Design review: a nanobody against the HPr-like protein Crh

The target is Crh from Bacillaceae, a relative of the phosphocarrier protein HPr that takes part in regulating carbon metabolism.

Target sequence: MVEKTVVVGVEPGLQASAAAGFVQKANSFAAEIFLEKNNRRVNAKSIMGLLSLAVASGETVTLIGDGADDQAGIDALTAFLTEPTKV

The binder is a nanobody, a single antibody domain of 119 residues, numbered here straight along the chain rather than by an antibody scheme.

Starting binder sequence: QVQLQESGGGLVQAGGSLRLSCAASGSTFSSIAFGWYRQAPGKLRELVAAIGRSGSTFYADSVKGRFTISRDNAKNTVYLQMNSLKAEDTAVYYCNADGFRGDEYYQYWGQGTQVTVSS

This is the structural model for those sequences.
């Protein structure tokens, strides 16, 4: 199991295409992956859960991975969350 | 407890339009996202569109550009405007609501409404 706290850098947060891209990337890993904000946790592989969590840019979230490729998954999703908005 | 009440389904010609409504009653959720799922006979239930409390939307590729999800937060109601309907859109459409009560995550489902697109 891997846990990592991340400050969200993508603008305007996990909305629209960013949310879809995040969920798609999370689904490429076999490990269970969760996203937590303010003691509320959702499955990172669920677009409905992600949208209900309502993650904005600048917020602090925790990624939790549990499974064979959990470290790789958390590393990839950390990079996704901290990448600046593309030009 | 949240109860979801769907309306607006029916029979429509290909190329036509329908507007589905889903009213949520009894809601005390502070963070509610809504989704429309559909299930055709012999197929798995699939997410068609979703909308978060901030208005952020998601659409399946098969409906993008044709369907529009919207919400009225004052009425706890979500809508699905379906334009340019095709025979493959024929399915039972389900409203879904999820959110948090305190720190616990919850989901609720409607009973479904039939949409039939004749060619």
């Amino acid at each position: 199991m891997v846990e990592k706290t991340v400050v969200v850098g993508v603008e305007p947060g996990l909305q629209a295409s960013a949310a879809a891209g995040f969920v798609q990337k999370a689904n490429s890993f076999a490990a269970e992956i969760f996203l937590e904000k303010n003691n509320r946790r959702v499955n990172a592989k669920s677009i409905m859960g992600l949208l209900s969590l309502a993650v904005a840019s600048g917020e602090t979230v925790t990624l939790i991975g549990d499974g064979a490729d959990d470290q790789a998954g958390i590393d990839a999703l950390t990079a996704f969350l901290t990448e600046p908005t593309k030009v | 407890q949240v109860q979801l009440q769907e309306s607006g389904g029916g029979l429509v010609q290909a190329g036509g339009s329908l507007r589905l409504s889903c009213a949520a009653s009894g809601s005390t959720f502070s963070s509610i996202a809504f989704g429309w799922y559909r299930q055709a006979p012999g197929k798995l239930r699939e997410l068609v569109a979703a909308i978060g409390r901030s208005g952020s939307t998601f659409y399946a590729d098969s409906v993008k550009g044709r369907f529009t999800i919207s919400r009225d937060n004052a009425k706890n109601t979500v809508y699905l405007q379906m334009n340019s309907l095709k025979a493959e859109d024929t399915a039972v459409y389900y409203c879904n609501a999820d959110g948090f009560r305190g720190d616990e995550y919850y989901q609720y489902w409607g009973q479904g409404t039939q949409v039939t697109v004749s060619s």

Every structure and outcome below is computed, not measured, and any of the binding effects may prove mistaken. The starting design sits on a target surface built from the helical residues around Ala20 and Ile47 to Ser52, the strand residues Arg40 to Val42, and nearby loops. In its third loop, the binder's Phe100 lies against target Arg40, Val42, Ser52 and Leu53, while Tyr105 covers Val42 and Gly49, Asp98 meets Met48, and Asp103 meets Asn39. The backbone of binder Gly102 hydrogen-bonds to target Arg40. From the first loop, Ala33 rests on Leu51 and Ser52. From the second, Phe58 reaches Ala20 and Ile47, Ser56 touches Gln15, and Arg53 sits near Arg40, which has the same charge. The framework residues Tyr37 and Leu47 both contact Met48. This design is the first template.

The first mutant carries phenylalanine in place of Ala33. From what the model says, this substitution likely diminishes binding, and by a large margin, so the template stays. Ala33 lies directly against target Leu51 and Ser52; with phenylalanine there, the model no longer settles on a reliable placement of the binder. The likely reason is size: a bulky ring has to fit where a single methyl group sat.

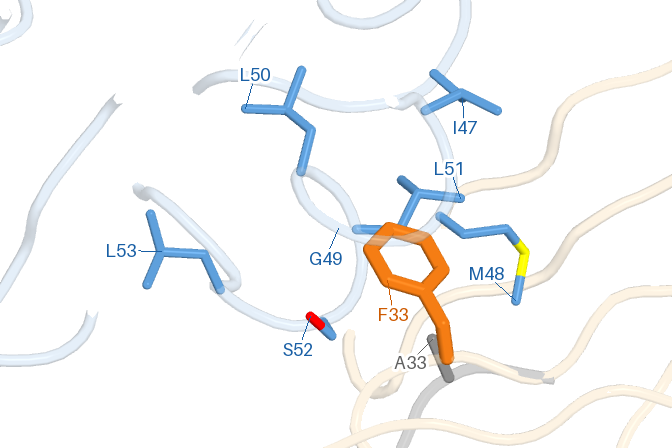
Phenylalanine in place of binder Ala33, with the old side chain in gray, the new one in orange, and target residues including Met48, Leu51 and Ser52 in blue. Each close-up shows one of several predicted models, with close polar atoms joined by dashes; the text counts only contacts that most of the models share.

The second mutant combines glycine in place of Ser56 with threonine in place of Asp98. It seems that this pair, when placed in the template, is favorable to binding, and the mutant becomes the new template. Position 56 gives up its contact with target Gln15, while Thr98 keeps the one with Met48. Perhaps an uncharged side chain suits the greasy Met48 better than aspartate does, though the pair is not tested apart.

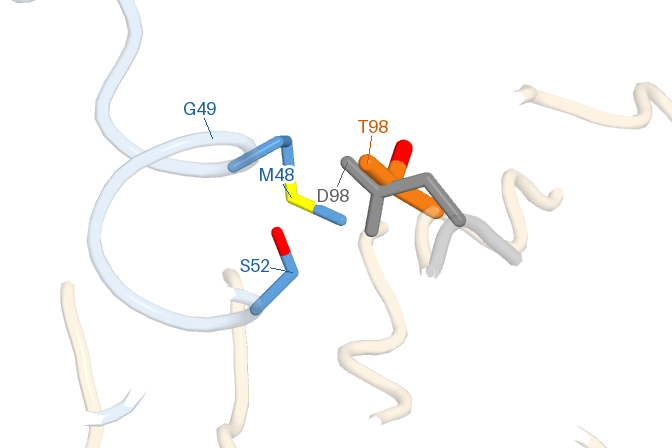
Threonine in place of binder Asp98, near target Met48, Gly49 and Ser52.

The third mutant has valine in place of Phe100 and arginine in place of Tyr105. Taken alone, it may well bind the target far less tightly than the template, according to the prediction, and it is set aside. Phe100 spans target Arg40, Val42, Ser52 and Leu53, and Tyr105 covers Val42 and Gly49; after the change no placement is reliable. Valine is much smaller than phenylalanine and probably fills less of that surface, but the share due to Arg105 is unknown.

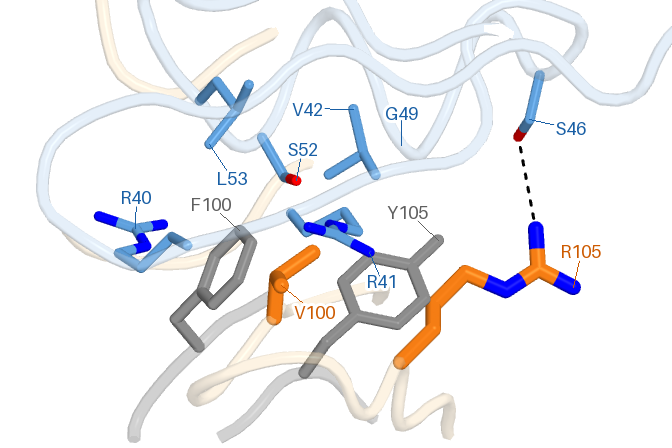
Valine in place of binder Phe100 and arginine in place of Tyr105, near target Arg40, Val42, Ser52 and Leu53.

The fourth mutant places methionine at Phe34 and leucine at Ala50. It looks like a much worse binder than the template in the prediction, and the template is kept. Both original residues make only slight contact, Phe34 with target Met48 and Ala50 with Met48 and Leu51, yet the mutant has no dependable pose. The extra bulk of leucine at position 50 may be hard to accommodate, but the two substitutions cannot be separated.

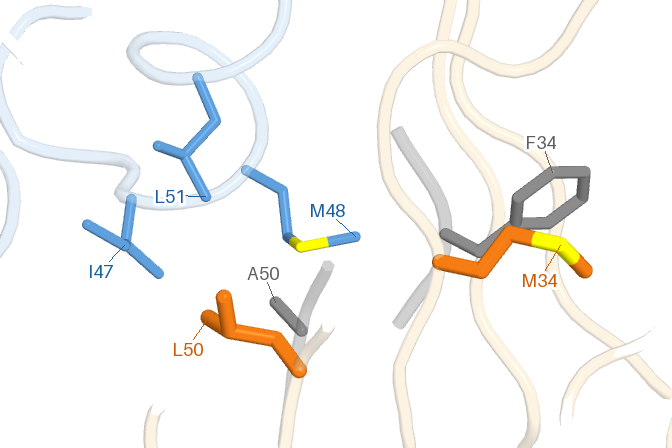
Methionine in place of binder Phe34 and leucine in place of Ala50, near target Ile47, Met48 and Leu51.

The fifth mutant has valine in place of Phe58 and asparagine in place of Tyr105. From what the model says, the pair likely enhances binding, and this becomes the template. Val58 now lies on target Ala16 instead of Ala20. Asn105 keeps the contact with Val42, loses the one with Gly49 and gains a hydrogen bond to Ser52. The binder's Arg53 also picks up contact with Ser52, including a hydrogen bond to its backbone. The smaller, polar Asn105 may suit the serine, though Val58 could matter as much.

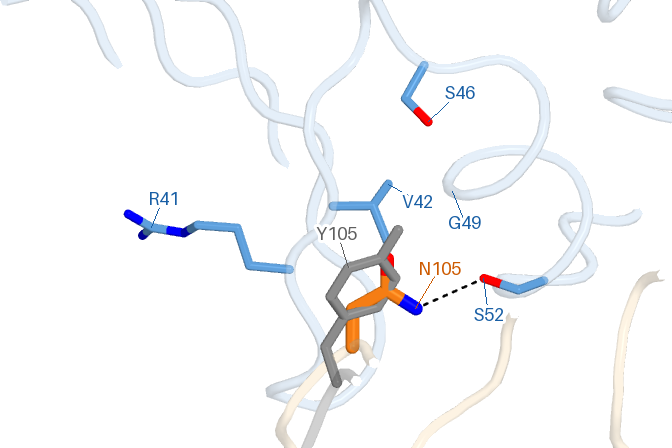
Asparagine in place of binder Tyr105, near target Val42, Gly49 and Ser52.

The sixth mutant carries leucine in place of Arg53. It seems that this substitution, when placed in the template, is inconsequential for predicted binding, so the template does not change. Arg53 hydrogen-bonds to the backbone of target Ser52 and touches Ser52 and Ala54, but it also sits near the like-charged Arg40. Leu53 holds no steady contact. Losing the bond and losing the repulsion may roughly cancel.

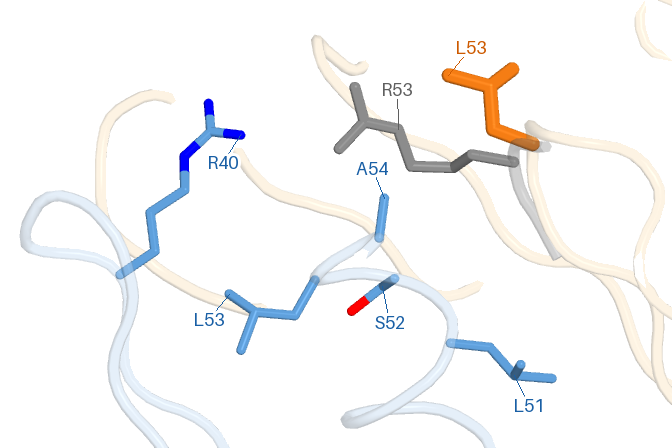
Leucine in place of binder Arg53, near target Arg40, Ser52 and Ala54.

The seventh mutant pairs tyrosine in place of Phe34 with alanine in place of Gly99. Taken alone, it may well bind the target about as tightly as the template, by the model's estimate, and it is not carried forward. Tyr34 still only grazes target Met48, and Ala99 only grazes Ser52. Elsewhere, Arg53 loses its contacts with Ser52, while binder Ser30 gains a hydrogen bond to Arg40 and Ser31 one to the backbone of Ser52. Both substitutions are modest in size, which fits the small effect.

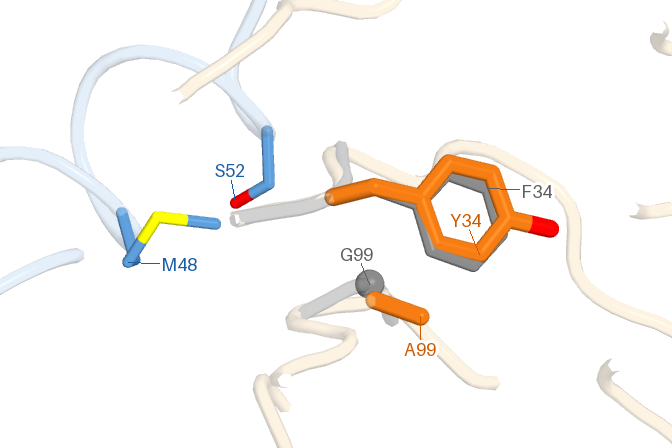
Tyrosine in place of binder Phe34 and alanine in place of Gly99, near target Met48 and Ser52.

The eighth mutant has leucine in place of Ile32 and serine in place of Thr57. It looks like a better binder than the template in the prediction, and it becomes the new one. The contacts do not explain why: position 32 has no steady contact with the target before or after, and position 57 stays at the margin of target Ala16.

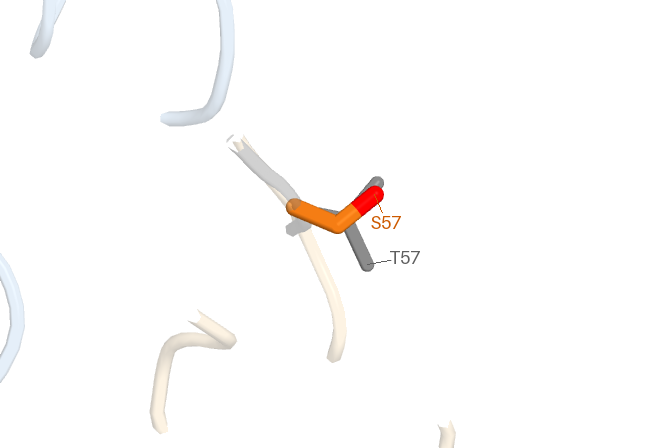
Serine in place of binder Thr57, with no target residue close enough to be drawn.

The ninth mutant introduces glutamate in place of Gly56 and tyrosine in place of Asn96. From what the model says, the pair likely diminishes binding, and the template stays. Both new side chains add contact, Glu56 with target Gln15 and Leu51, and Tyr96 with Met48. In exchange, Arg53 and Thr98 lose their contacts with Ser52, and binder Ser54 loses its hydrogen bond to Gln15. The two larger side chains may displace neighbors that were already well placed.

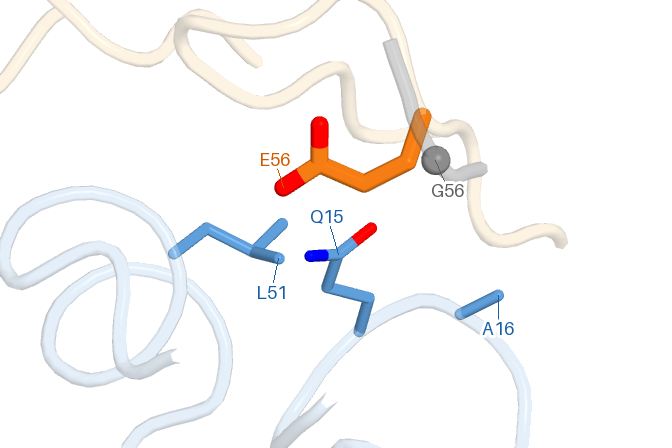
Glutamate in place of binder Gly56, near target Gln15, Ala16 and Leu51.

The tenth mutant has glutamine in place of Phe34 and serine in place of Gly56. It seems that this pair, when placed in the template, is unfavorable to predicted binding, and the mutant is dropped. Ser56 actually gains a hydrogen bond to the backbone of target Ala16, while Gln34 still only skims Met48. A polar glutamine is probably a poor partner for Met48, but the contacts do not settle which substitution is to blame.

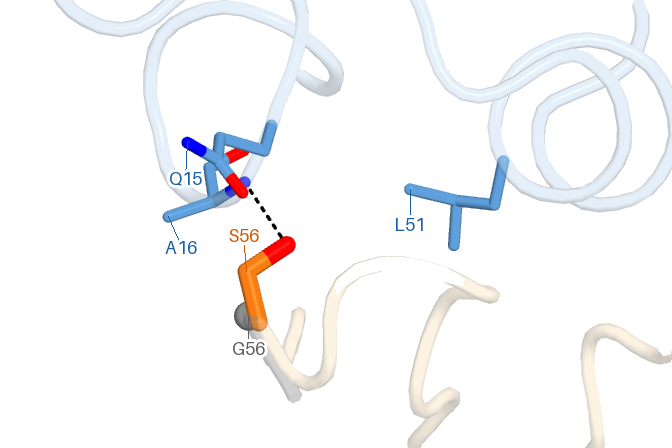
Serine in place of binder Gly56, near target Gln15, Ala16 and Leu51.

The eleventh mutant combines glutamine in place of Arg53 with phenylalanine in place of Gly99. Taken alone, it may well bind the target less tightly than the template, the model suggests, so the template holds. Gln53 loses the contacts with target Ser52 and only grazes Ala54. Phe99 gains little against Ser52, and Asn105 lets go of Val42. A large ring where glycine had no side chain may disturb the loop, though Gln53 may contribute too.

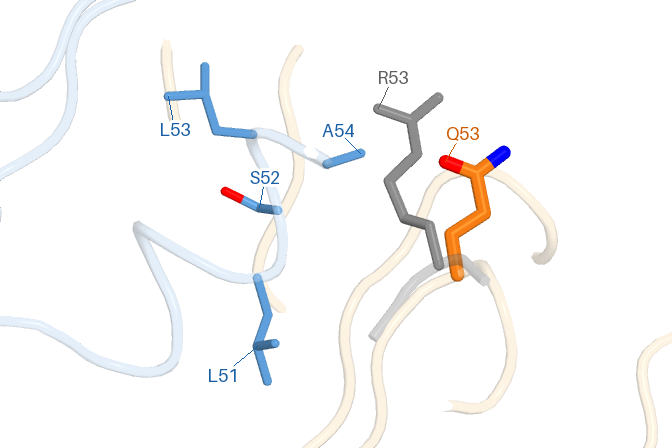
Glutamine in place of binder Arg53, near target Leu51, Ser52 and Ala54.

The twelfth mutant returns to leucine in place of Arg53, now alongside Leu32 and Ser57. It looks like a better binder than the template in the prediction, and it takes over as template. The hydrogen bond to the backbone of target Ser52 and the contact with Ala54 disappear, but Leu53 does rest on Ser52, which it did not do in the earlier background. That retained contact may help; it is not a full account of why the same substitution now fares differently.

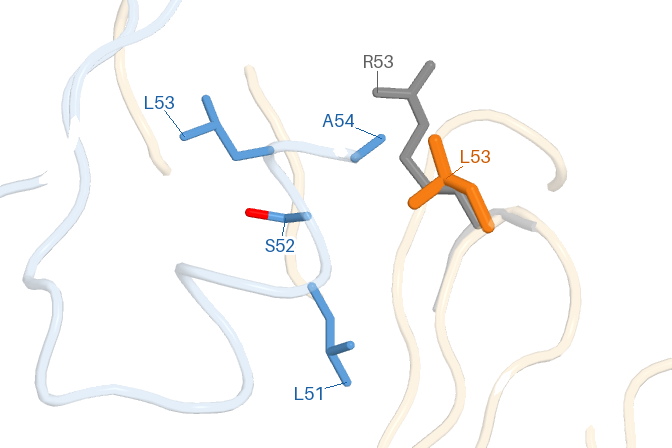
Leucine in place of binder Arg53 in the background with Leu32 and Ser57, near target Leu51, Ser52 and Ala54.

The thirteenth mutant carries aspartate in place of Ile51. From what the model says, this single substitution likely diminishes binding, and the template is retained. The binder's Ile51 only brushes target Leu51, and Asp51 has no steady contact. Leu53 gains Ala54, but Val58 loses Ile47. A negative charge is probably unwelcome where an oily side chain sat.

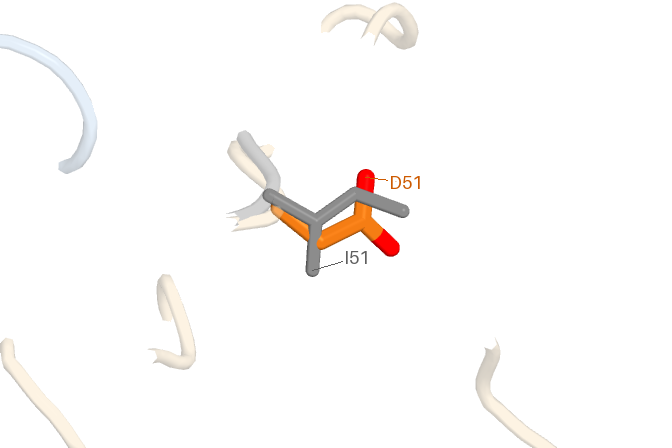
Aspartate in place of binder Ile51, with no target residue close enough to be drawn.

The fourteenth mutant has valine in place of Ala33 and glutamine in place of Asn105. It seems that this pair, when placed in the template, is unfavorable to predicted binding, and it goes no further. Val33 adds target Met48 to its contacts with Leu51 and Ser52, and Gln105 keeps the hydrogen bond to Ser52 but loses Val42. Leu53 and Thr98 also come away from Ser52. Extra bulk at position 33 may again be the problem, but Gln105 is not ruled out.

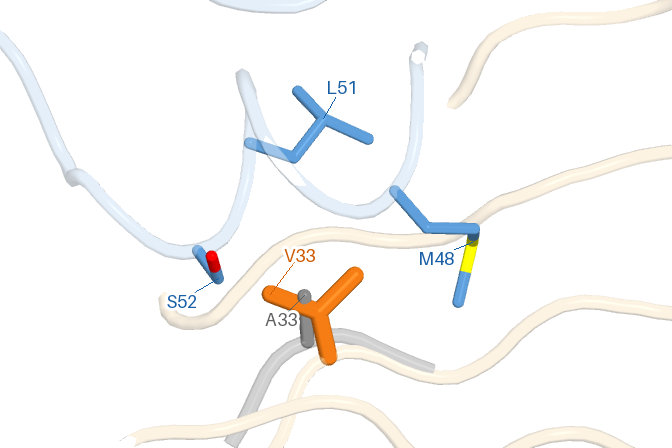
Valine in place of binder Ala33, near target Met48, Leu51 and Ser52.

The fifteenth mutant has leucine in place of Val58 and lysine in place of Gly99. Taken alone, it may well bind the target far less tightly than the template, by the model's reckoning, and it is rejected. Val58 fits against target Ala16, Ala20 and Ile47, and Gly99 grazes Ser52; the mutant has no trustworthy pose. Lys99 may add an unhelpful positive charge to a site that already holds Arg40 and Arg41, but Leu58 could also be at fault.

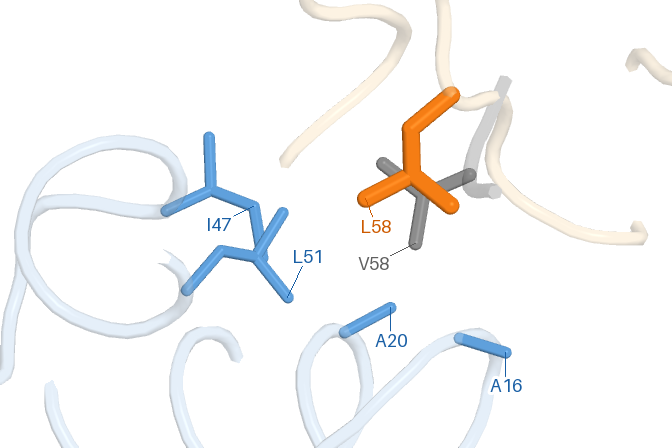
Leucine in place of binder Val58, near target Ala16, Ala20 and Ile47.

The sixteenth mutant carries valine in place of Ile51. It looks like neither a better nor a worse binder than the template in the prediction, so the template is unchanged. Val51 brushes target Leu51 just as isoleucine does. The two side chains are alike in character and close in size, which probably explains the small effect.

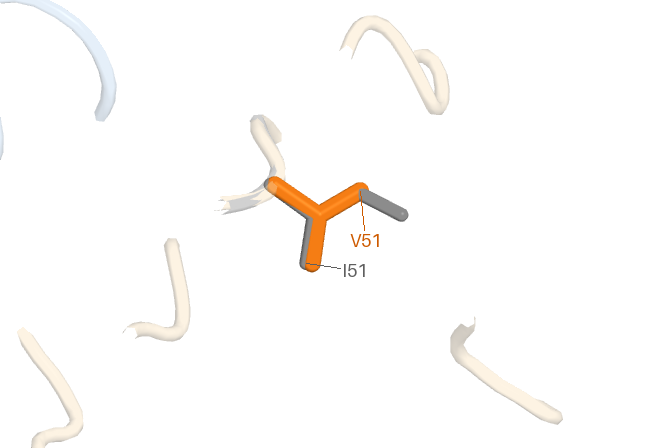
Valine in place of binder Ile51, with no target residue close enough to be drawn.

The best design overall is therefore the twelfth mutant, predicted to bind far better than the starting design. It carries Leu32, Leu53, Gly56, Ser57, Val58, Thr98 and Asn105.

Final binder sequence: QVQLQESGGGLVQAGGSLRLSCAASGSTFSSLAFGWYRQAPGKLRELVAAIGLSGGSVYADSVKGRFTISRDNAKNTVYLQMNSLKAEDTAVYYCNATGFRGDENYQYWGQGTQVTVSS

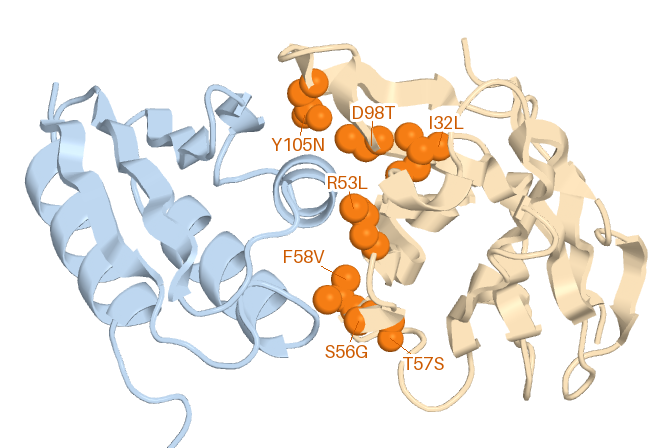
The whole final complex, with the target in pale blue, the binder in pale orange, and the side chains that differ from the start as orange spheres.

What the predictions favor for this target is a close, mostly uncharged fit over Met48 to Leu53, anchored at the Arg40 to Val42 strand. Position 33 wants a small side chain: phenylalanine alone is far worse, and valine is worse in a pair. Phe100 appears to be a main anchor, touching Arg40, Val42, Ser52 and Leu53, although its only replacement came together with Arg105. Thr98 and Asn105 suit Met48, Val42 and Ser52 in the final design, and Val58 fits the patch formed by Ala16, Ala20 and Ile47; each of these arrived with a partner, so their separate value is unproven. Position 53 accepts leucine, with a benefit that depends on the background. Position 51 should stay aliphatic, since valine matches isoleucine and aspartate does worse. Glycine looks the safest choice at 56 and 99: glutamate or serine at 56, and phenylalanine or lysine at 99, appear only in weaker pairs, while alanine at 99 is tolerated beside Tyr34. Tyr37, Gly102 and Asp103 also touch the target but are never varied, so keeping them is prudent rather than tested. Above all, avoid bulk at position 33 and charge at position 51, and remember that added contacts alone do not predict a better binder here.